# Mutating a nanobody against a Bradyrhizobium carboxymuconolactone decarboxylase-like domain-containing protein

Target sequence: MRVEPLIPPYSAHVQAELDLLPKSWLPPFQHYGLLGRDPRLLRAYRLGSVAYLDPGHITLRQREVFLLRVTGRCQNGFEWTLRVHYFADDAGVTEAQLHASVHGSADDACWESGDRILIRLADELHDTATIGDALWDDMRPVFTDEAVLQLILLAGHYRTNAYISKGLRVPVESRVKRPFPVPL

Starting nanobody, numbered sequentially along the chain: DVQLVESGGGLVQAGGSLRLSCAASGFNFGFSSLYWGRQAPGKGREWVSGIRPLLGTTAYASSVKGRFTISRDNAKNTLYLQMNNLKPEDTALYYCVKQGPETNRLGYIDLDYDYWGQGTQVTVSS

Modelled complex:
Amino acid sequence: MRVEPLIPPYSAHVQAELDLLPKSWLPPFQHYGLLGRDPRLLRAYRLGSVAYLDPGHITLRQREVFLLRVTGRCQNGFEWTLRVHYFADDAGVTEAQLHASVHGSADDACWESGDRILIRLADELHDTATIGDALWDDMRPVFTDEAVLQLILLAGHYRTNAYISKGLRVPVESRVKRPFPVPL
Amino acid sequence: DVQLVESGGGLVQAGGSLRLSCAASGFNFGFSSLYWGRQAPGKGREWVSGIRPLLGTTAYASSVKGRFTISRDNAKNTLYLQMNNLKPEDTALYYCVKQGPETNRLGYIDLDYDYWGQGTQVTVSS
Repeated sequence: MRVEPLIPPYSAHVQAELDLLPKSWLPPFQHYGLLGRDPRLLRAYRLGSVAYLDPGHITLRQREVFLLRVTGRCQNGFEWTLRVHYFADDAGVTEAQLHASVHGSADDACWESGDRILIRLADELHDTATIGDALWDDMRPVFTDEAVLQLILLAGHYRTNAYISKGLRVPVESRVKRPFPVPL
Repeated sequence: DVQLVESGGGLVQAGGSLRLSCAASGFNFGFSSLYWGRQAPGKGREWVSGIRPLLGTTAYASSVKGRFTISRDNAKNTLYLQMNNLKPEDTALYYCVKQGPETNRLGYIDLDYDYWGQGTQVTVSS
């Protein structure tokens, strides 16, 4: 790890921010220990996670399919394995879809009809930082304006997550059980 | 295995109050949208009140708004419904429900993917 994380016991400010995390994320994931070196950075990052994950504009399945692709395109095994650990079963994501989120494309037969637009969006944001006109036209009847904003903010937040975890060499959390998939 | 166990029902006079509890296990409680549903005799299932995870946004059916309060305790994996100023038309079997992955809004019942508890009876006498 290129930056040393804080370890318990934490300062009062750091502990207060960590106490606002969902209880199932405790002990805190390693990247929160890095961000805790400046409690203002920790606070800003935590608020982004809480605010963007469930303001109610997309379904759990839509969110997790999208985030599996966002993290998969970044080769972000740290976050991808956390998404799978906490959410993949509840979101109804199959083993084939897990593999395709990293190594496949929007055209793979394993995707359900509503999944493909999310894979396309993650890919275009990853490759170009924008949304092409054809995709935009396909998105308009499917998503509200607020859903589009949530998806964009999620893509950016989890790209920042990839910069932290990959850029600073944060190891995969020991609690996860499914490994980041290798090529077939 | 999702488990939802409701308690706190009973017989109460009109104008009275009850507090329902739901003990939950077998899923990530702190990340789940939860709601109370009810079924009156001879009626279909009705959505009553729901609460989202994380930010904790709540919503209520118009028939109960201002009288019922939903809350959750993520440390205890417990969902609550405080019911005040009860009316005979509130008589029903009340269910704790985990919202499934195919809905994004409070106020909707998904009979295929939502998980329902066994229910607790609330009877409001006139």

All structures and binding effects described here were computed rather than measured, and should be read as predictions.

## F31M

The binder's Phe31, in CDR1, rested against the target's Ser24, Trp25, Tyr86 and Phe87. Here F31M lowered predicted binding, and the starting nanobody remained the working design.

The variant could not be placed reliably on the target. Methionine is hydrophobic but flexible, and may have paid more to become ordered in this aromatic patch than the phenyl ring did.

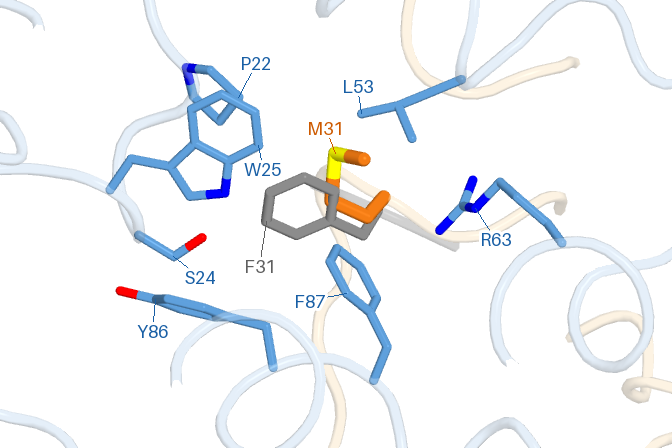
F31M beside target Ser24, Trp25, Tyr86 and Phe87, with the old side chain in gray, the new one in orange and target residues in blue. Each close-up shows one of several predicted models, with close polar atoms joined by dashes; the description keeps to bonds found in a majority of the models.

## T103Y

Thr103, in CDR3, only grazed the target's Thr59. T103Y rendered the binder far less potent at binding the target in the prediction, and was dropped.

No dependable binding geometry emerged. So light an original contact explains little, although a bulky ring may have crowded the target or disturbed the loop.

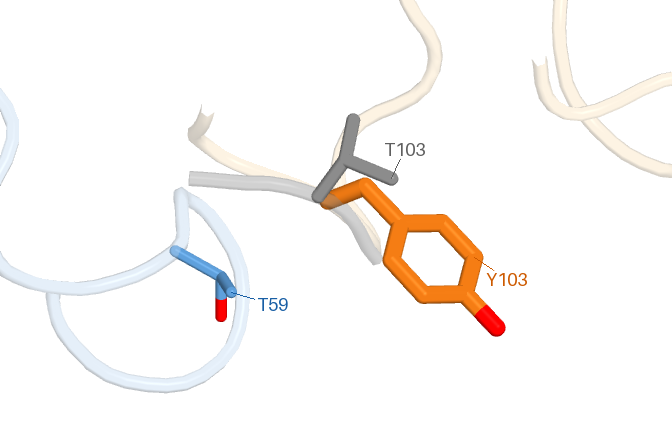
T103Y, superposed on the earlier pose, near target Thr59.

## E102Y

The neighboring CDR3 residue, Glu102, brushed the target's Thr59 and Arg61. E102Y, applied to this binder, yielded a tighter predicted binder and became part of the working design.

Tyr102 packed against Arg61 and hydrogen-bonded to the target's Glu112, while the binder's Pro101 gained a backbone hydrogen bond to Thr59. Tyrosine probably suited the site because its ring can lie against an arginine while its hydroxyl donates to a carboxylate. Glutamate had made little use of the arginine despite their opposite charges.

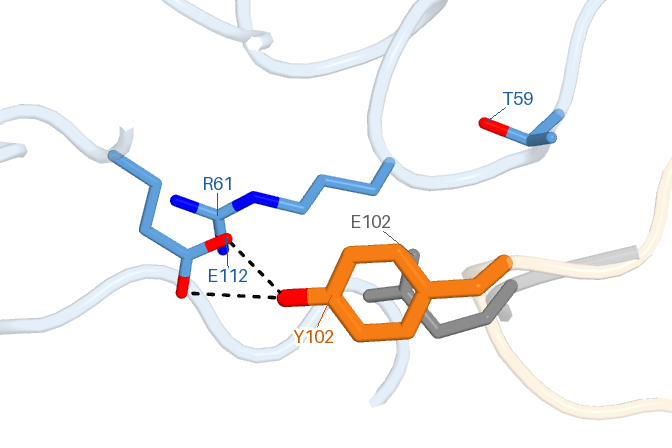
E102Y with target Thr59, Arg61 and Glu112.

## F31I

In the new working design, Phe31 lay against the target's Pro22, Trp25 and Phe87. The computed consequence of F31I was greatly weakened binding, so phenylalanine stayed.

The variant's position on the target was uncertain. Isoleucine branches at the β-carbon, and its bulk close to the backbone may have fitted poorly where the ring had reached outward.

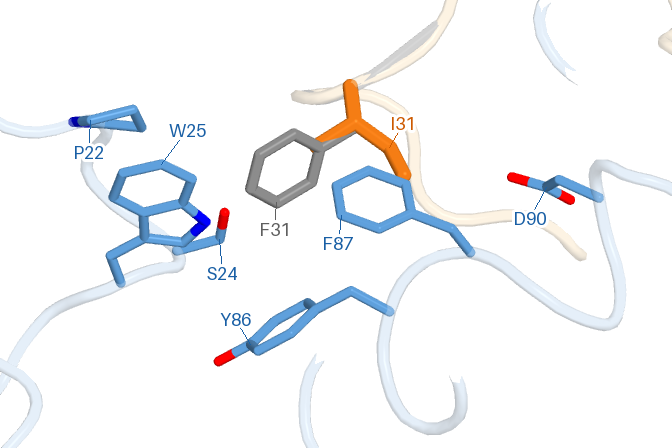
F31I, superposed on the earlier pose, among target Pro22, Trp25, Tyr86 and Phe87.

## N28Q

Asn28, in CDR1, hydrogen-bonded to the backbone of the target's Tyr86. The binder bearing N28Q was predicted to engage the target far less tightly than the working design, and was set aside.

No trustworthy complex was obtained. Glutamine keeps the amide but adds a methylene, and the longer, more mobile side chain may have been hard to seat here.

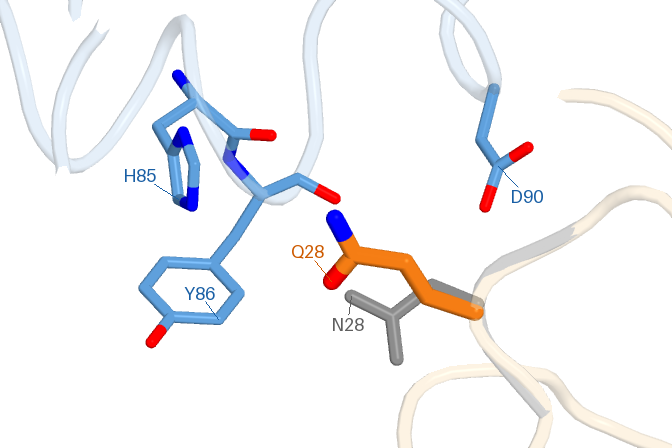
N28Q, superposed on the earlier pose, near target His85, Tyr86 and Asp90.

## F31P

Phe31 still met the target's Pro22, Trp25 and Phe87. When F31P was applied, modeled binding weakened sharply, and the working design was unchanged.

The variant had no well-defined placement. Proline has little reach, lacks a backbone NH and restricts the chain, so it could have both vacated the patch and reshaped CDR1.

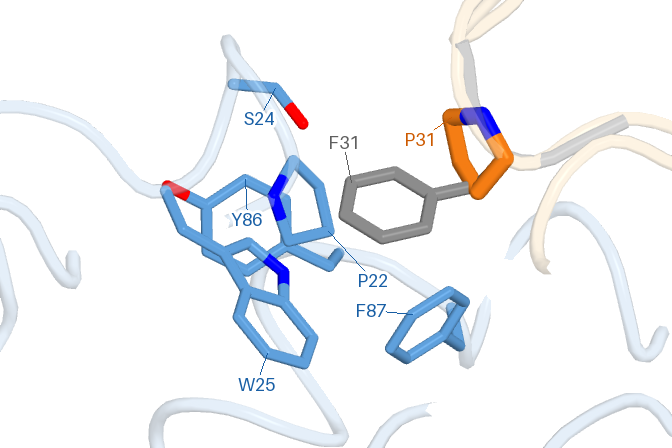
F31P, superposed on the earlier pose, with target Pro22, Trp25, Tyr86 and Phe87.

## P101L

Pro101, in CDR3, made backbone hydrogen bonds to the target's Thr59 and Arg61 and packed against Ala91. Here P101L lowered predicted binding severely, and proline was retained.

How the variant would sit remained unresolved. Backbone hydrogen bonds depend on the shape of the loop, and the proline ring probably held that shape in a way the larger, freer leucine could not.

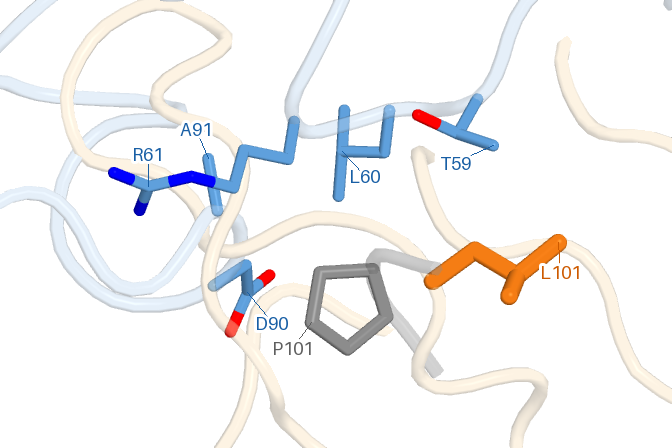
P101L, superposed on the earlier pose, beside target Thr59, Leu60, Arg61 and Ala91.

## L54Q

The binder's Leu54, in CDR2, leaned on the target's Leu53. L54Q was predicted to render the binder much less potent at binding the target, and was discarded.

The variant lacked a credible bound arrangement. An amide pressed against a leucine gives up water without finding a hydrogen-bond partner, a likely penalty at this nonpolar contact.

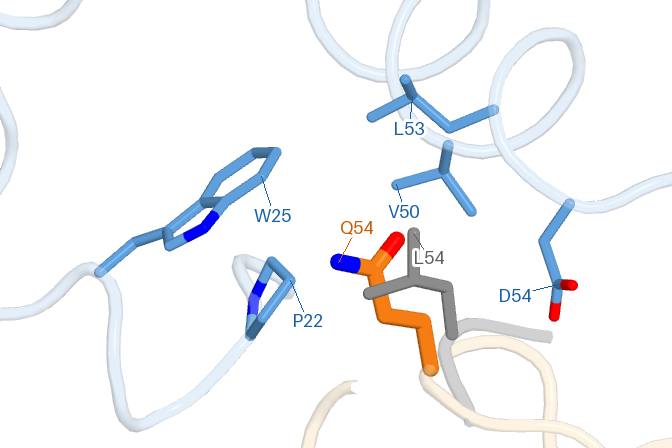
L54Q, superposed on the earlier pose, near target Pro22, Val50, Leu53 and Asp54.

## F27I

Phe27, in CDR1, made only glancing contact with the target's Asp90. F27I, applied to this binder, yielded a far looser predicted binder and was not kept.

No reliable complex resulted, and the faint contact does not account for the loss. An aromatic residue here often supports CDR1 from within, so the effect may have been indirect.

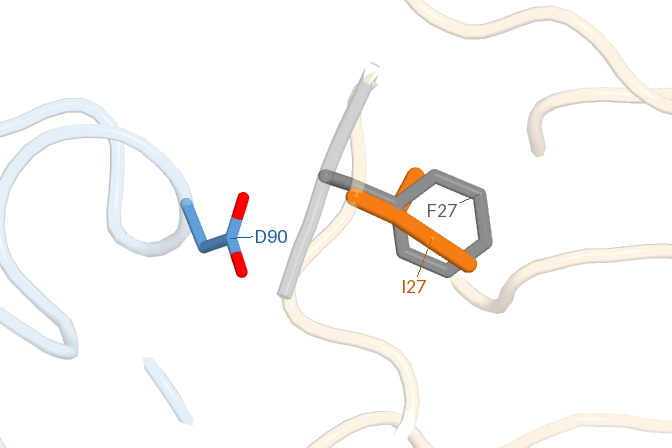
F27I, superposed on the earlier pose, near target Asp90.

## Y102T

The binder's Tyr102 lay against the target's Arg61 and hydrogen-bonded to Glu112. The predicted consequence of Y102T was much weaker binding, so tyrosine remained.

Thr102 merely skimmed the target's Thr59, and both tyrosine contacts were gone. Threonine also carries a hydroxyl, but evidently on too short a side chain. Together with the glutamate result, this suggested that the site rewarded an aromatic ring that holds a donor well away from the backbone.

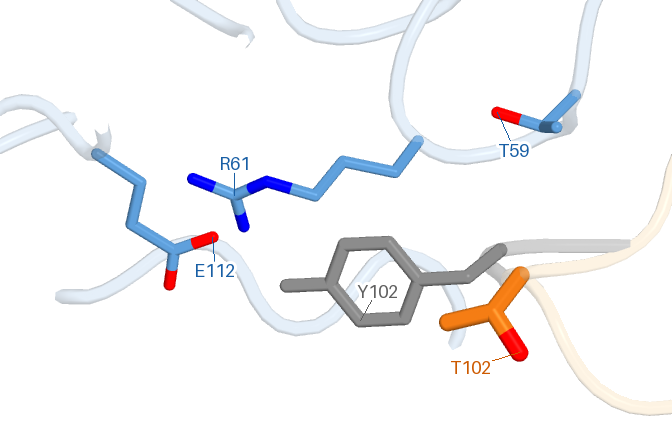
Y102T with target Thr59, Arg61 and Glu112.

## F31V

Phe31 of the working design remained in contact with the target's Pro22, Trp25 and Phe87. The binder bearing F31V was computed to engage the target far less tightly, and the mutation was dropped.

Its binding mode could not be established. Valine shares isoleucine's β-branch and is shorter still, which reinforced the idea that hydrophobicity alone was insufficient here.

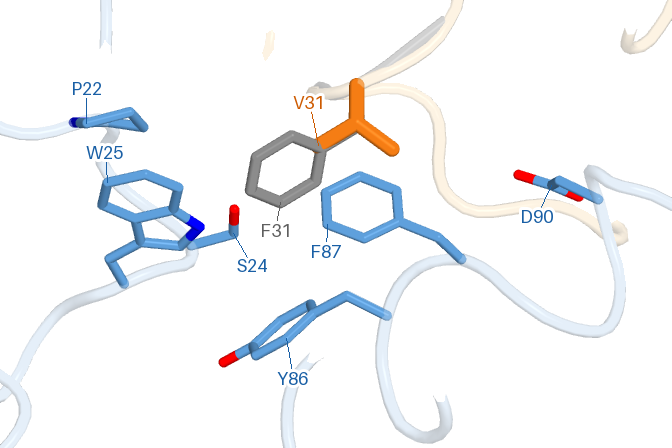
F31V, superposed on the earlier pose, among target Pro22, Trp25, Tyr86 and Phe87.

## S32Y

Ser32, in CDR1, scarcely reached the target's Asp90. When S32Y was applied, predicted binding weakened, and serine stayed in the working design.

Yet Tyr32 hydrogen-bonded to Asp90 and packed against both it and the target's Leu60, and the binder's Arg52 gained a hydrogen bond to the backbone of target Asp54. These additions do not explain the decline. Accommodating the long side chain may have carried a cost that outweighed them.

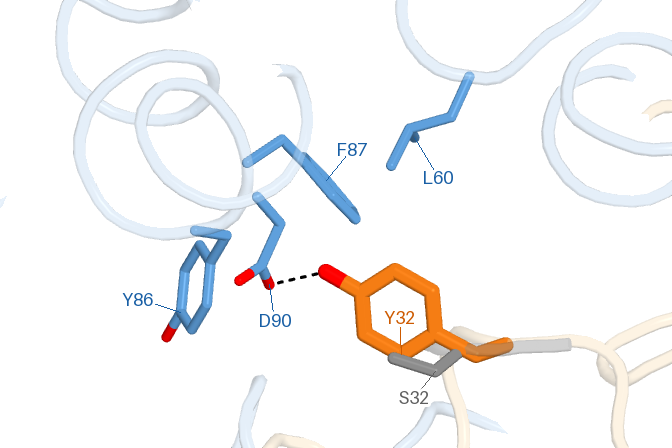
S32Y beside target Leu60, Tyr86, Phe87 and Asp90.

## S32H

The same Ser32, at the fringe of the target's Asp90, was replaced by histidine. Here S32H raised predicted binding, and it joined E102Y in the working design.

His32 hydrogen-bonded to Asp90 and packed against it, without extending to Leu60. Since tyrosine had also bonded to Asp90, that bond alone could not explain the gain. The compact imidazole probably reached the carboxylate better than serine while demanding less room than tyrosine.

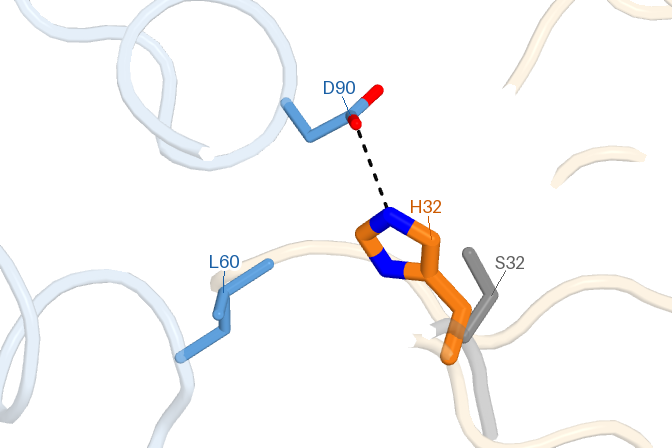
S32H with target Leu60 and Asp90.

## F31L

With His32 beside it, Phe31 contacted the target's Ser24, Trp25, Tyr86 and Phe87. F31L rendered the binder more potent at binding the target in the prediction, and was carried forward.

Leu31 packed against Pro22, Trp25, Tyr86 and Phe87, and the binder's Asn28 came to rest against target Ser24. Like phenylalanine, leucine branches at the γ-carbon, unlike methionine, isoleucine, valine or proline. It may therefore have preserved the shape this patch accepted while fitting more snugly. Only leucine was tried alongside His32, however, so that neighbor may have contributed.

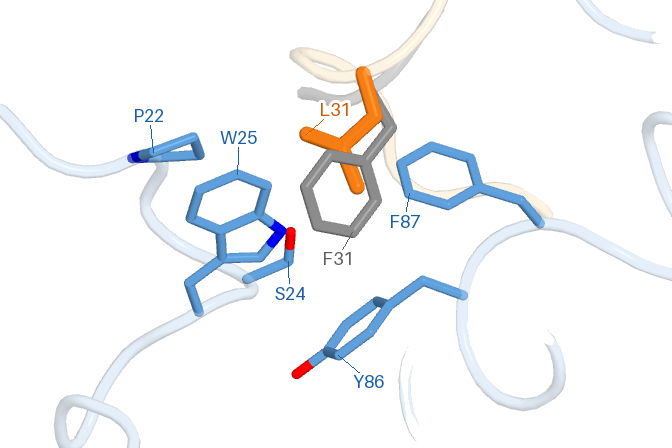
F31L among target Pro22, Ser24, Trp25, Tyr86 and Phe87.

## N28H + T103E + N104H

In CDR1, Asn28 rested on the target's Ser24. In CDR3, Thr103 grazed Thr59, while Asn104 lay along the target's Gly56, His57, Ile58 and Thr59 and hydrogen-bonded to the backbones of Gly56 and His57. N28H + T103E + N104H, applied to this binder, yielded a tighter predicted binder, and all three were kept.

His28 packed against Tyr86 as well as Ser24, and Glu103 still only brushed Thr59. His104 covered the same stretch as asparagine, retaining the bond to His57 but not the one to Gly56. Elsewhere, the binder's Leu31, Leu54 and Leu55 gained packing against the target's Ser24, Val50 and Ala51, respectively. The flat, polar histidine rings may have helped the loops settle, but no variant isolated these mutations, so none could be credited individually.

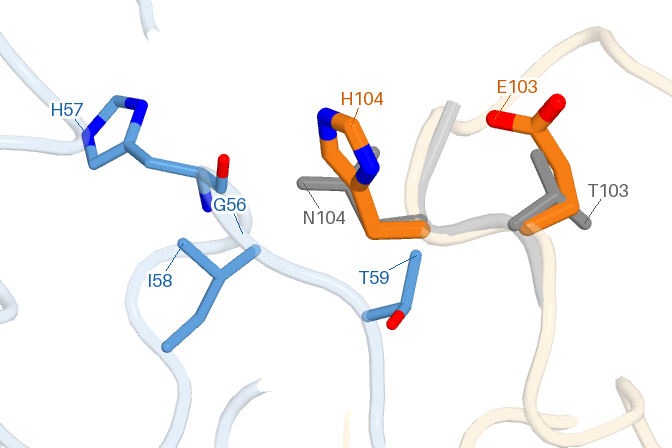
T103E and N104H along target Gly56, His57, Ile58 and Thr59.

## The resulting design

The best design overall carried N28H + F31L + S32H + E102Y + T103E + N104H. It was predicted to bind far better than the starting nanobody, with a confidently modeled interface.

Final sequence: DVQLVESGGGLVQAGGSLRLSCAASGFHFGLHSLYWGRQAPGKGREWVSGIRPLLGTTAYASSVKGRFTISRDNAKNTLYLQMNNLKPEDTALYYCVKQGPYEHRLGYIDLDYDYWGQGTQVTVSS

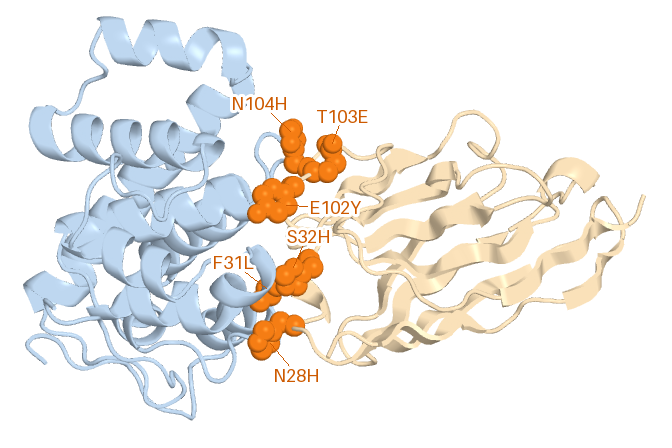
The final complex, with the target in pale blue, the binder in pale orange and the mutated side chains as orange spheres.

## What the target wants from a binder

In CDR1, the predictions favored leucine at position 31, or failing that phenylalanine, against the target's Pro22, Trp25, Tyr86 and Phe87. They also favored a compact hydrogen-bonding ring, histidine, at 32 facing target Asp90. In CDR2, they favored a nonpolar residue at 54, which with Leu55 covered the target's Val50, Ala51 and Leu53.

In CDR3, they favored proline at 101, bonding through its backbone to target Thr59 and Arg61, and tyrosine at 102, spanning Arg61 and Glu112. His28, Glu103 and His104 were supported only as a group. Salt bridges from the binder's Arg52 to target Asp54, and from its Lys98 to target Asp90, also featured in the final model but were never tested by mutation.

The predictions argued against methionine, proline or β-branched residues at 31, glutamine at 28 or 54, tyrosine at 32 or 103, leucine at 101, threonine at 102 and isoleucine in place of Phe27. Overall, they favored side chains of well-matched shape and reach over those that simply added bulk or contacts.